Reading a nanobody interface on a bacterial thioredoxin-like protein

The starting design is a nanobody that lies against a helix and neighbouring loops of a bacterial thioredoxin-like fold domain-containing protein. All structures and outcomes here are computational predictions, plausible but not verified by experiment.

Target: MSHNDKRVHKVEVFSAGCKFCGNVEDEVKQIIGDNDILITYNLNDKSNAVEYYRTADKYGINSVPSVVVDGKLLSCCSSNGFSKDNLAAVLT

Starting nanobody: EVQLVESGGGLVQAGGSLRLSCVASGITISDDITAWYRQPPGNERDWVATIDGTFRLYADSVKGRFTVSRDNAKNTLYLQMNSLEPEDTATYYCWDGNNGIWGQGTLVTVSS

Predicted structure:
């Protein structure tokens, strides 16, 4: 029986919803725990895109897809793009 | 009254380059968050790149090949596209986020 004594993580995914980059949201969902908070910022959502661009700027994001965990941009996402293994390591 | 007009699209061979322009009227483009989107044939419109002041954000699929910029004196948004691939074939639209306004689009066709 799993207990969430591990910290509950807030995971924010910036995505473009394109065919070539739609994978990242699914990969993140497979990795995060049941109690983790997932927020998705889809830059194709024009109704909210301006707010999402401003949030990306605040985190220092320069390319999408990118993932932020507990307010910190994953190191993979500042240089080479999203790494599933990097996310898993931060969450454990 | 707000208008965005794209130009610069055309037919280009893979590996080639194009520069798209988006001329704005009725707004001062330097005050706004502006972006390029593209719609591949038979597909939905996908985000490409955004510029706001010095902030620039790119889809991973175009990073390193495409550059978004603005010329404030000409009230114009640009997209420099290098190392074009057939998958870049789409109608390209500029977008002003502050007003929610689109241009009419300019077609880019990249042939093998």
């Amino acid at each position: 029986m799993s207990h969430n004594d591990k910290r509950v993580h807030k995971v924010e995914v910036f995505s473009a919803g394109c065919k070539f980059c739609g994978n990242v949201e699914d990969e993140v969902k497979q990795i995060i725990g049941d109690n983790d908070i997932l927020i998705t910022y889809n830059l194709n959502d024009k109704s909210n895109a301006v707010e999402y661009y401003r949030t990306a700027d605040k985190y220092g994001i320069n390319s999408v897809p990118s993932v932020v965990v507990d307010g910190k941009l994953l190191s993979c996402c500042s240089s080479n793009g999203f790494s599933k293994d990097n996310l898993a390591a931060v969450l454990t | 009254e707000v208008q965005l007009v794209e130009s610069g699209g055309g037919l280009v061979q893979a590996g080639g380059s194009l520069r798209l322009s988006c001329v704005a009227s009725g707004i001062t483009i330097s005050d706004d968050i502006t972006a390029w989107y593209r719609q591949p044939p038979g597909n939905e419109r996908d985000w490409v790149a955004t510029i706001d002041g010095t902030f620039r954000l790119y889809a991973d699929s175009v990073k390193g090949r495409f550059t978004v910029s603005r010329d404030n004196a000409k009230n114009t948004l640009y997209l420099q596209m290098n190392s074009l691939e057939p998958e870049d074939t789409a109608t390209y639209y500029c977008w002003d986020g502050n007003n929610g306004i689109w241009g009419q689009g300019t077609l880019v066709t990249v042939s093998s």

Numbering runs sequentially along each chain, not by an antibody scheme. The binder's Ile33, Trp47, Thr50, Phe55 and Trp95 surround Tyr53 on the target's helix. In CDR2, Leu57 rests on the target loop from Ile61 to Val64, with which the binder's Tyr58 and Asp60 form backbone hydrogen bonds. Framework residues Tyr37 and Trp102 lean on target Lys46. Each mutant is compared with the parent sequence, the best design so far.

1. Q: What happens with F55Y and L57K, both in CDR2?

A: The mutant ranks far worse, and the model cannot place it reliably. Phe55 lies on target Tyr53, Ala56 and Asp57 in the parent. Leu57 covers a loop including target Ile61 and Val64, greasy neighbours that may suit a charged lysine poorly.

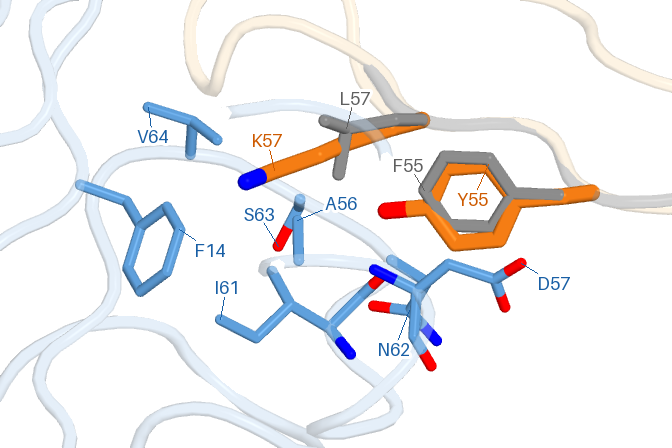
L57K and F55Y laid onto the parent's pose, with old side chains gray, new ones orange and target residues, including Asp57, Ile61 and Val64, blue. Dashes in these pictures mark polar contacts in a single prediction; the text goes by what most predictions agree on, which may be fewer bonds.

2. Q: What if F55Y is paired with T34L in CDR1?

A: This mutant is predicted to bind better and becomes the parent sequence. Tyr55 gives up packing on target Tyr53 but adds hydrogen bonds to the backbone of target Asp57 and Ile61. Position 34 has no consistent target contact either way, so the new hydroxyl is the likelier, though unisolated, cause.

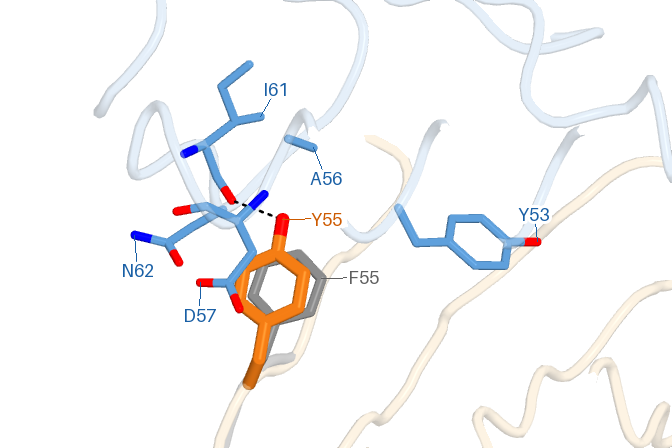
F55Y beside target Tyr53, Asp57 and Ile61.

3. Q: How do Y55I, L57F and A59Y fare together in CDR2?

A: They come out far behind in the prediction, with no dependable pose. Isoleucine cannot make Tyr55's side-chain hydrogen bonds, phenylalanine may crowd the loop Leu57 covers, and tyrosine adds bulk where Ala59 only grazes target Val64.

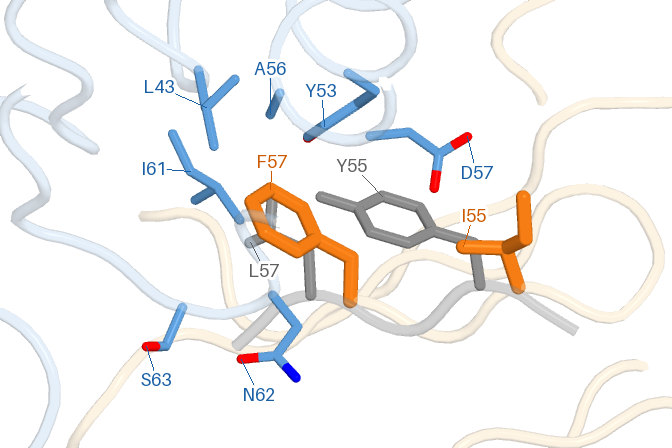
L57F and Y55I near target Asp57, Ile61 and Asn62.

4. Q: What follows from A59P in CDR2 and G97Y in CDR3?

A: The mutant is expected to be a weaker binder. Pro59, like alanine, hardly meets the target. Where glycine only brushes target Val50, Tyr97 packs on target Lys46, Ala49, Val50 and Tyr53. But the binder's Ile33 loses target Tyr53 and Arg54, and its Tyr37 loses a hydrogen bond to target Leu43, suggesting that the new ring displaces existing contacts.

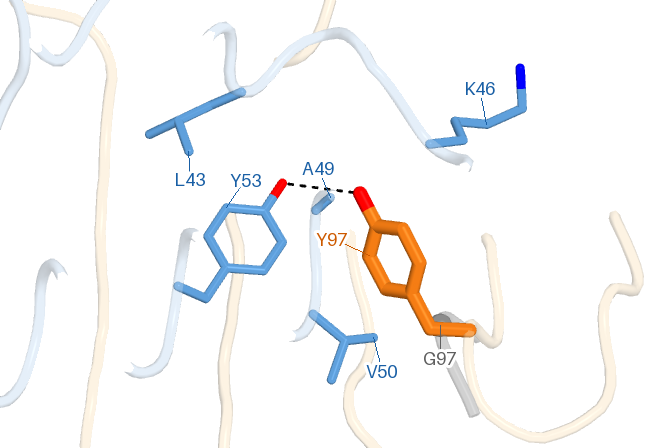
G97Y among target Lys46, Ala49, Val50 and Tyr53.

5. Q: What about I33M in CDR1, with R56K and L57A in CDR2?

A: This ranks far worse, and its position on the target is uncertain. Alanine probably leaves much of Leu57's patch uncovered, while flexible methionine may sit less firmly than Ile33 on target Val50, Tyr53 and Arg54. Arg56 has little contact to lose.

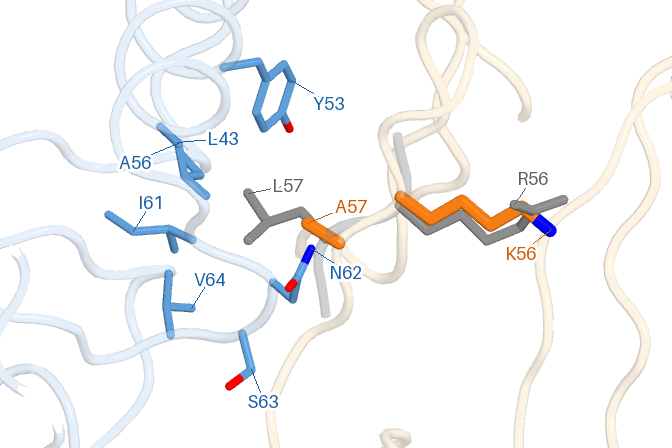
L57A and R56K near target Ile61, Asn62 and Val64.

6. Q: How does CDR2 respond to D52R and Y55K?

A: The mutant is predicted to bind worse. Arg52 removes a like-charge pairing with target Asp57 and packs on target Tyr53, while Lys55 forms a salt bridge with Asp57. That apparently does not make up for losing Tyr55's hydrogen bonds and the contacts of the binder's Tyr37, Trp47 and Trp95 with Tyr53.

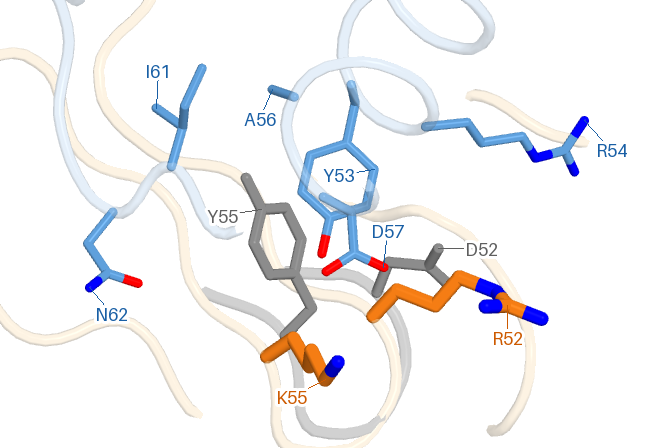
Y55K and D52R beside target Tyr53 and Asp57.

7. Q: Where do the CDR2 edits T50G, Y55R and L57R lead?

A: The mutant falls far behind in the prediction and finds no clear pose. Glycine removes the side chain with which Thr50 meets target Tyr53, and long, charged arginines replace both the hydrogen-bonding Tyr55 and the hydrophobic Leu57. Any of these could contribute.

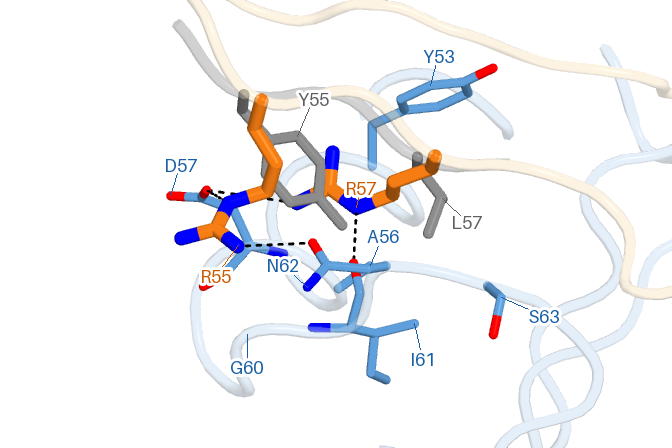
L57R and Y55R near target Asp57, Ile61 and Asn62.

8. Q: What is the effect of R56A and L57D in CDR2?

A: Predicted binding is far worse, with no trustworthy placement. Arg56 merely skims target Asn62, so the more obvious suspect is Asp57 on the binder, which would put a charge where leucine covers target Ile61 and Val64.

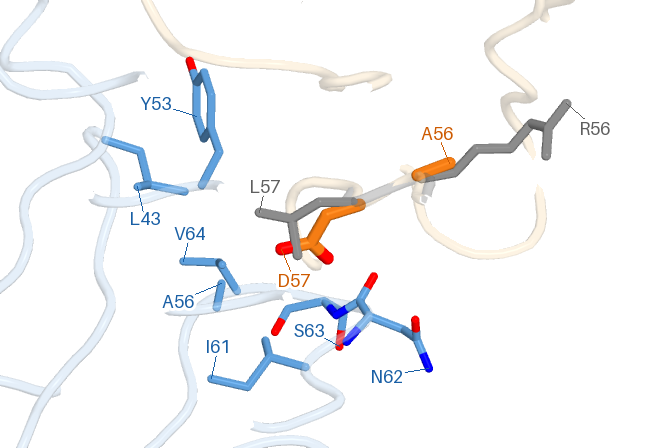
L57D and R56A laid onto the parent's pose, near target Ile61, Asn62 and Val64.

9. Q: How do T50I, Y55N and L57V compare with the parent sequence?

A: They rank far worse, and the model settles on no pose. Isoleucine enlarges the side chain facing target Tyr53, and asparagine lacks Tyr55's reach. Valine stays hydrophobic but is shorter than Leu57, so shape may matter there too.

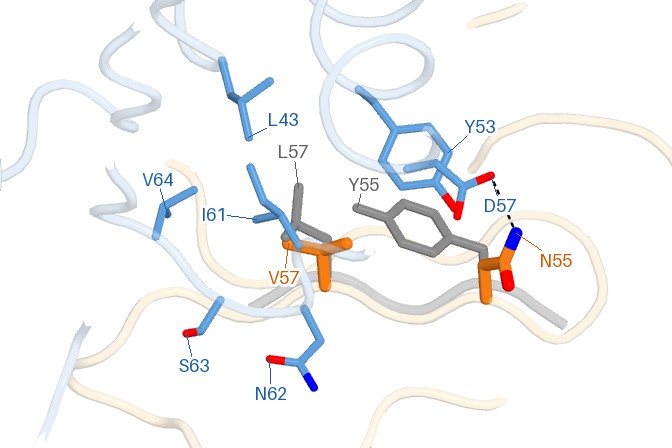
L57V and Y55N near target Asp57, Ile61 and Val64.

10. Q: What do D52R and R56I in CDR2 do alongside G97L in CDR3?

A: A far weaker binder is expected, with no reliable pose. In the parent, Asp52 sits near the like-charged target Asp57, and the other two residues scarcely touch the target. Those contacts do not explain the drop.

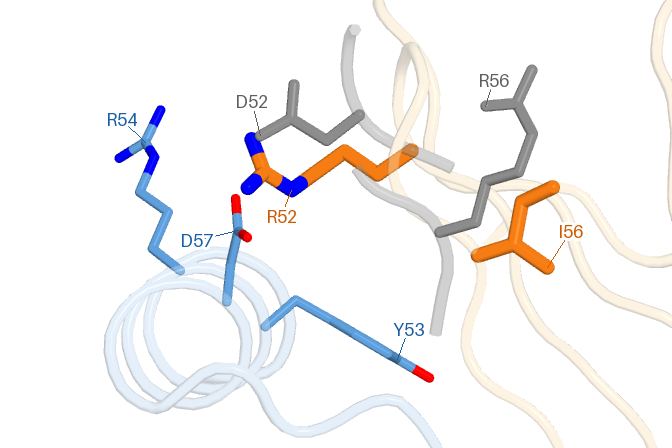
D52R and R56I, with target Tyr53, Arg54 and Asp57.

11. Q: What comes of T50I and R56S in CDR2?

A: The mutant ranks far worse and cannot be placed with confidence. Isoleucine may fit against target Tyr53 less well than the smaller Thr50. Alternatively, Arg56 may support its own loop despite making so little target contact.

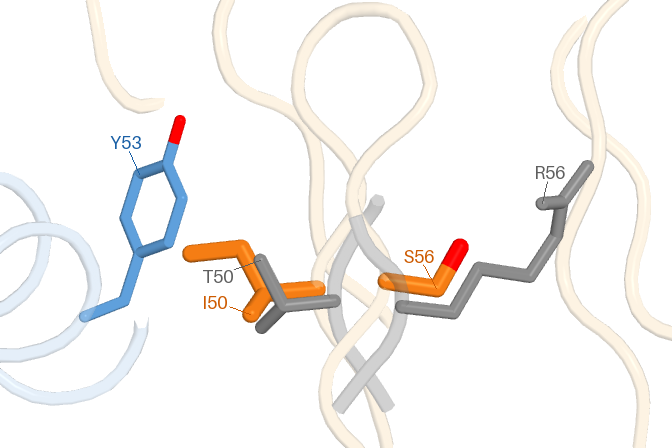
T50I and R56S, with target Tyr53.

12. Q: What happens with A35V, Y58I and G97P, one in each CDR?

A: The mutant comes out ahead in the prediction and is the new parent sequence. Val35 and Pro97 turn glancing contacts into packing on target Tyr53 and Val50, respectively. Ile58 keeps the backbone hydrogen bonds and adds packing on target Ser63, while the binder's Asp52 gains a salt bridge with target Arg54. Small hydrophobic additions plausibly fill gaps, although the binder's Tyr37 and Trp95 lose contacts with Tyr53.

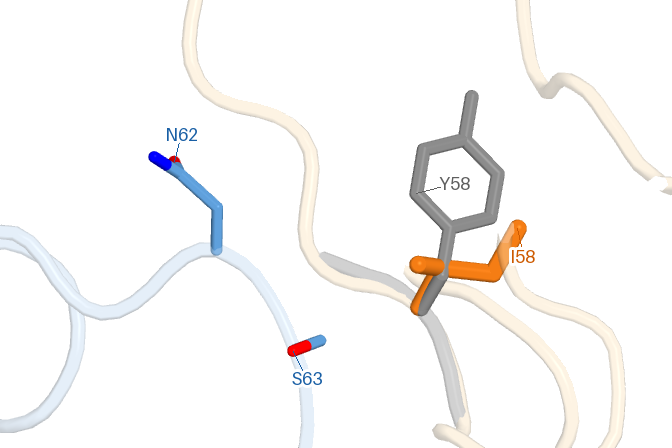
Y58I beside target Asn62 and Ser63.

13. Q: How does the design take T50L, Y55R and R56A in CDR2?

A: It is predicted to bind worse. Leu50 still packs on target Tyr53, and Ala56 remains peripheral. Arg55 trades tyrosine's bonds to the target backbone for a salt bridge with target Asp57 and a hydrogen bond to target Asn62. Meanwhile the binder's Val35 and Trp47 leave Tyr53, which suggests disturbed packing.

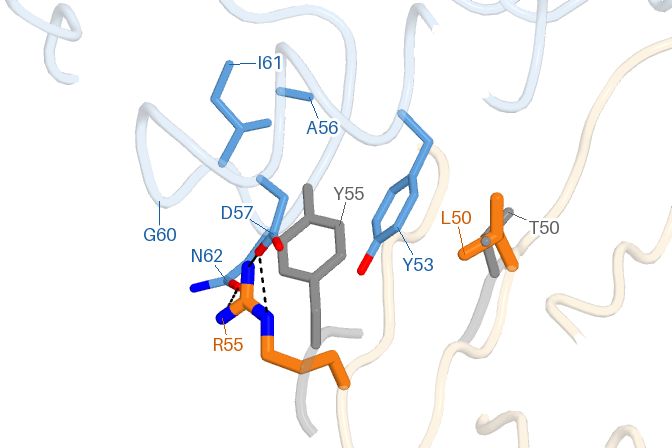
Y55R and T50L near target Tyr53, Asp57 and Asn62.

14. Q: What results from Y55F in CDR2 and P97L in CDR3?

A: The mutant ranks far worse, with no convincing pose. Phenylalanine lacks the hydroxyl that can bond to the target backbone, and leucine replaces the compact proline on target Val50. The starting design holds a pose with Phe55, so the missing hydroxyl is unlikely to be the whole explanation.

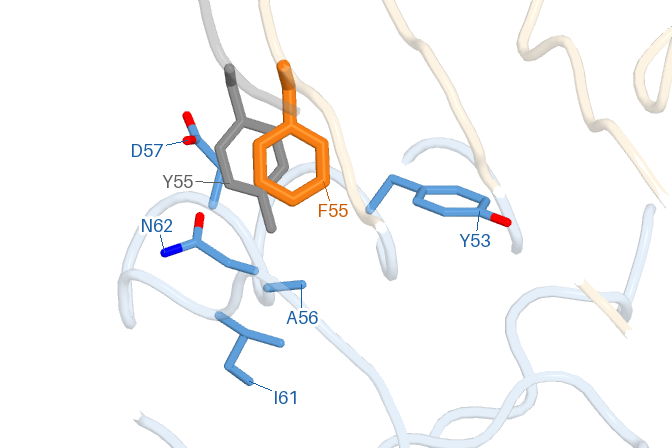
Y55F beside target Asp57 and Ile61.

15. Q: What about V35L in CDR1, with D52Q and Y55H in CDR2?

A: This comes out far behind in the prediction. Leu35 loses valine's packing on target Tyr53, the binder's Trp47 also leaves that residue, and Gln52 swaps the salt bridge with target Arg54 for packing on Tyr53. His55 hydrogen-bonds to target Tyr53, Ile61 and Asn62, but these bonds seem not to offset the rearrangement.

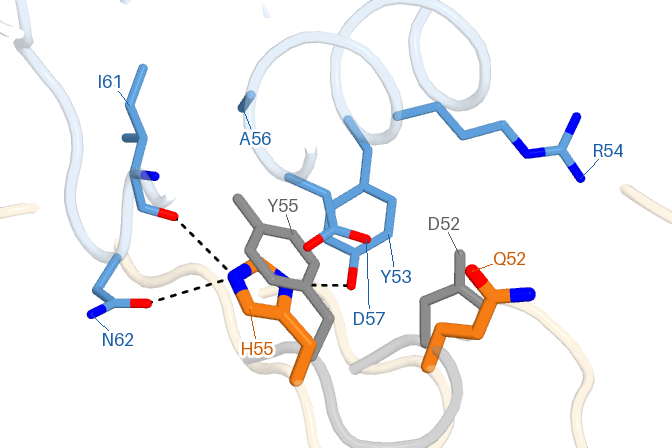
Y55H and D52Q near target Tyr53, Arg54 and Asn62.

16. Q: What do D52Y and A59M change in CDR2?

A: The mutant is expected to be a stronger binder and takes over as the parent sequence. Tyr52 gives up the salt bridge with target Arg54 but packs on and hydrogen-bonds to target Asp57. Met59 makes as little contact as alanine, so Tyr52 is the more probable contributor.

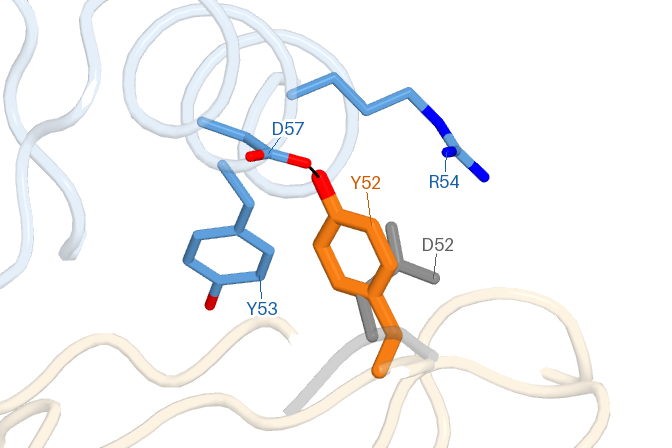
D52Y beside target Tyr53, Arg54 and Asp57.

17. Q: How do Y52H and Y55D in CDR2 fare with P97Y in CDR3?

A: Binding is predicted to be far worse, and no firm pose emerges. Both tyrosines that meet target Asp57 are gone, one replaced by an aspartate that could repel it. Tyr97 also brings a large ring to where proline fits against target Val50.

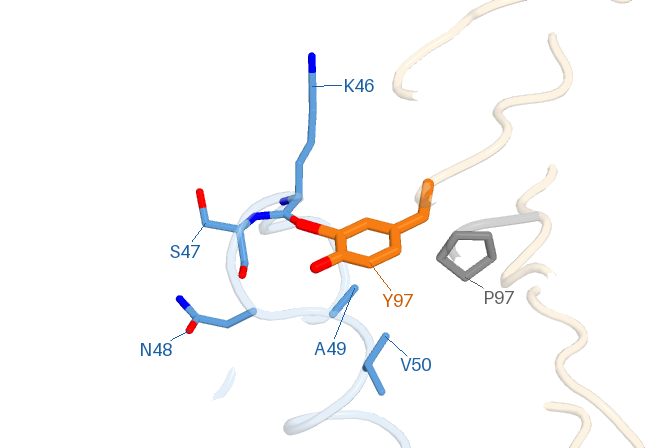
P97Y near target Lys46, Ala49 and Val50.

The best design overall is mutant 16, which carries T34L, A35V, D52Y, F55Y, Y58I, A59M and G97P. It ranks far better than the start, and its interface is modelled with confidence.

Final nanobody: EVQLVESGGGLVQAGGSLRLSCVASGITISDDILVWYRQPPGNERDWVATIYGTYRLIMDSVKGRFTVSRDNAKNTLYLQMNSLEPEDTATYYCWDPNNGIWGQGTLVTVSS

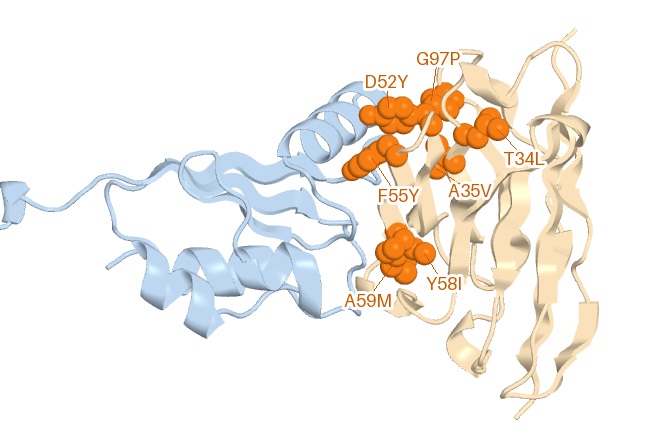
The whole final complex, with the target pale blue, the binder pale orange and side chains that differ from the start as orange spheres.

What does this target want? The predictions favor close packing on its Tyr53 and Val50, from the binder's Ile33, Val35, Trp47, Thr50 and Pro97, with Tyr37, Trp95 and Trp102 against target Lys46. Around target Asp57, they favor tyrosines at binder positions 52 and 55, which both pack and hydrogen-bond. On the target loop from Ile61 to Val64, they favor Leu57 beside backbone hydrogen bonds from binder positions 58 and 60.

Since edits always come in groups, the warnings are inferences. Every mutant that replaces the binder's Leu57, Thr50 or Arg56 ranks lower, so these are best kept. The predictions also discourage charged residues at binder position 55, large side chains at 97, and new contacts gained at the cost of Trp47's packing on target Tyr53.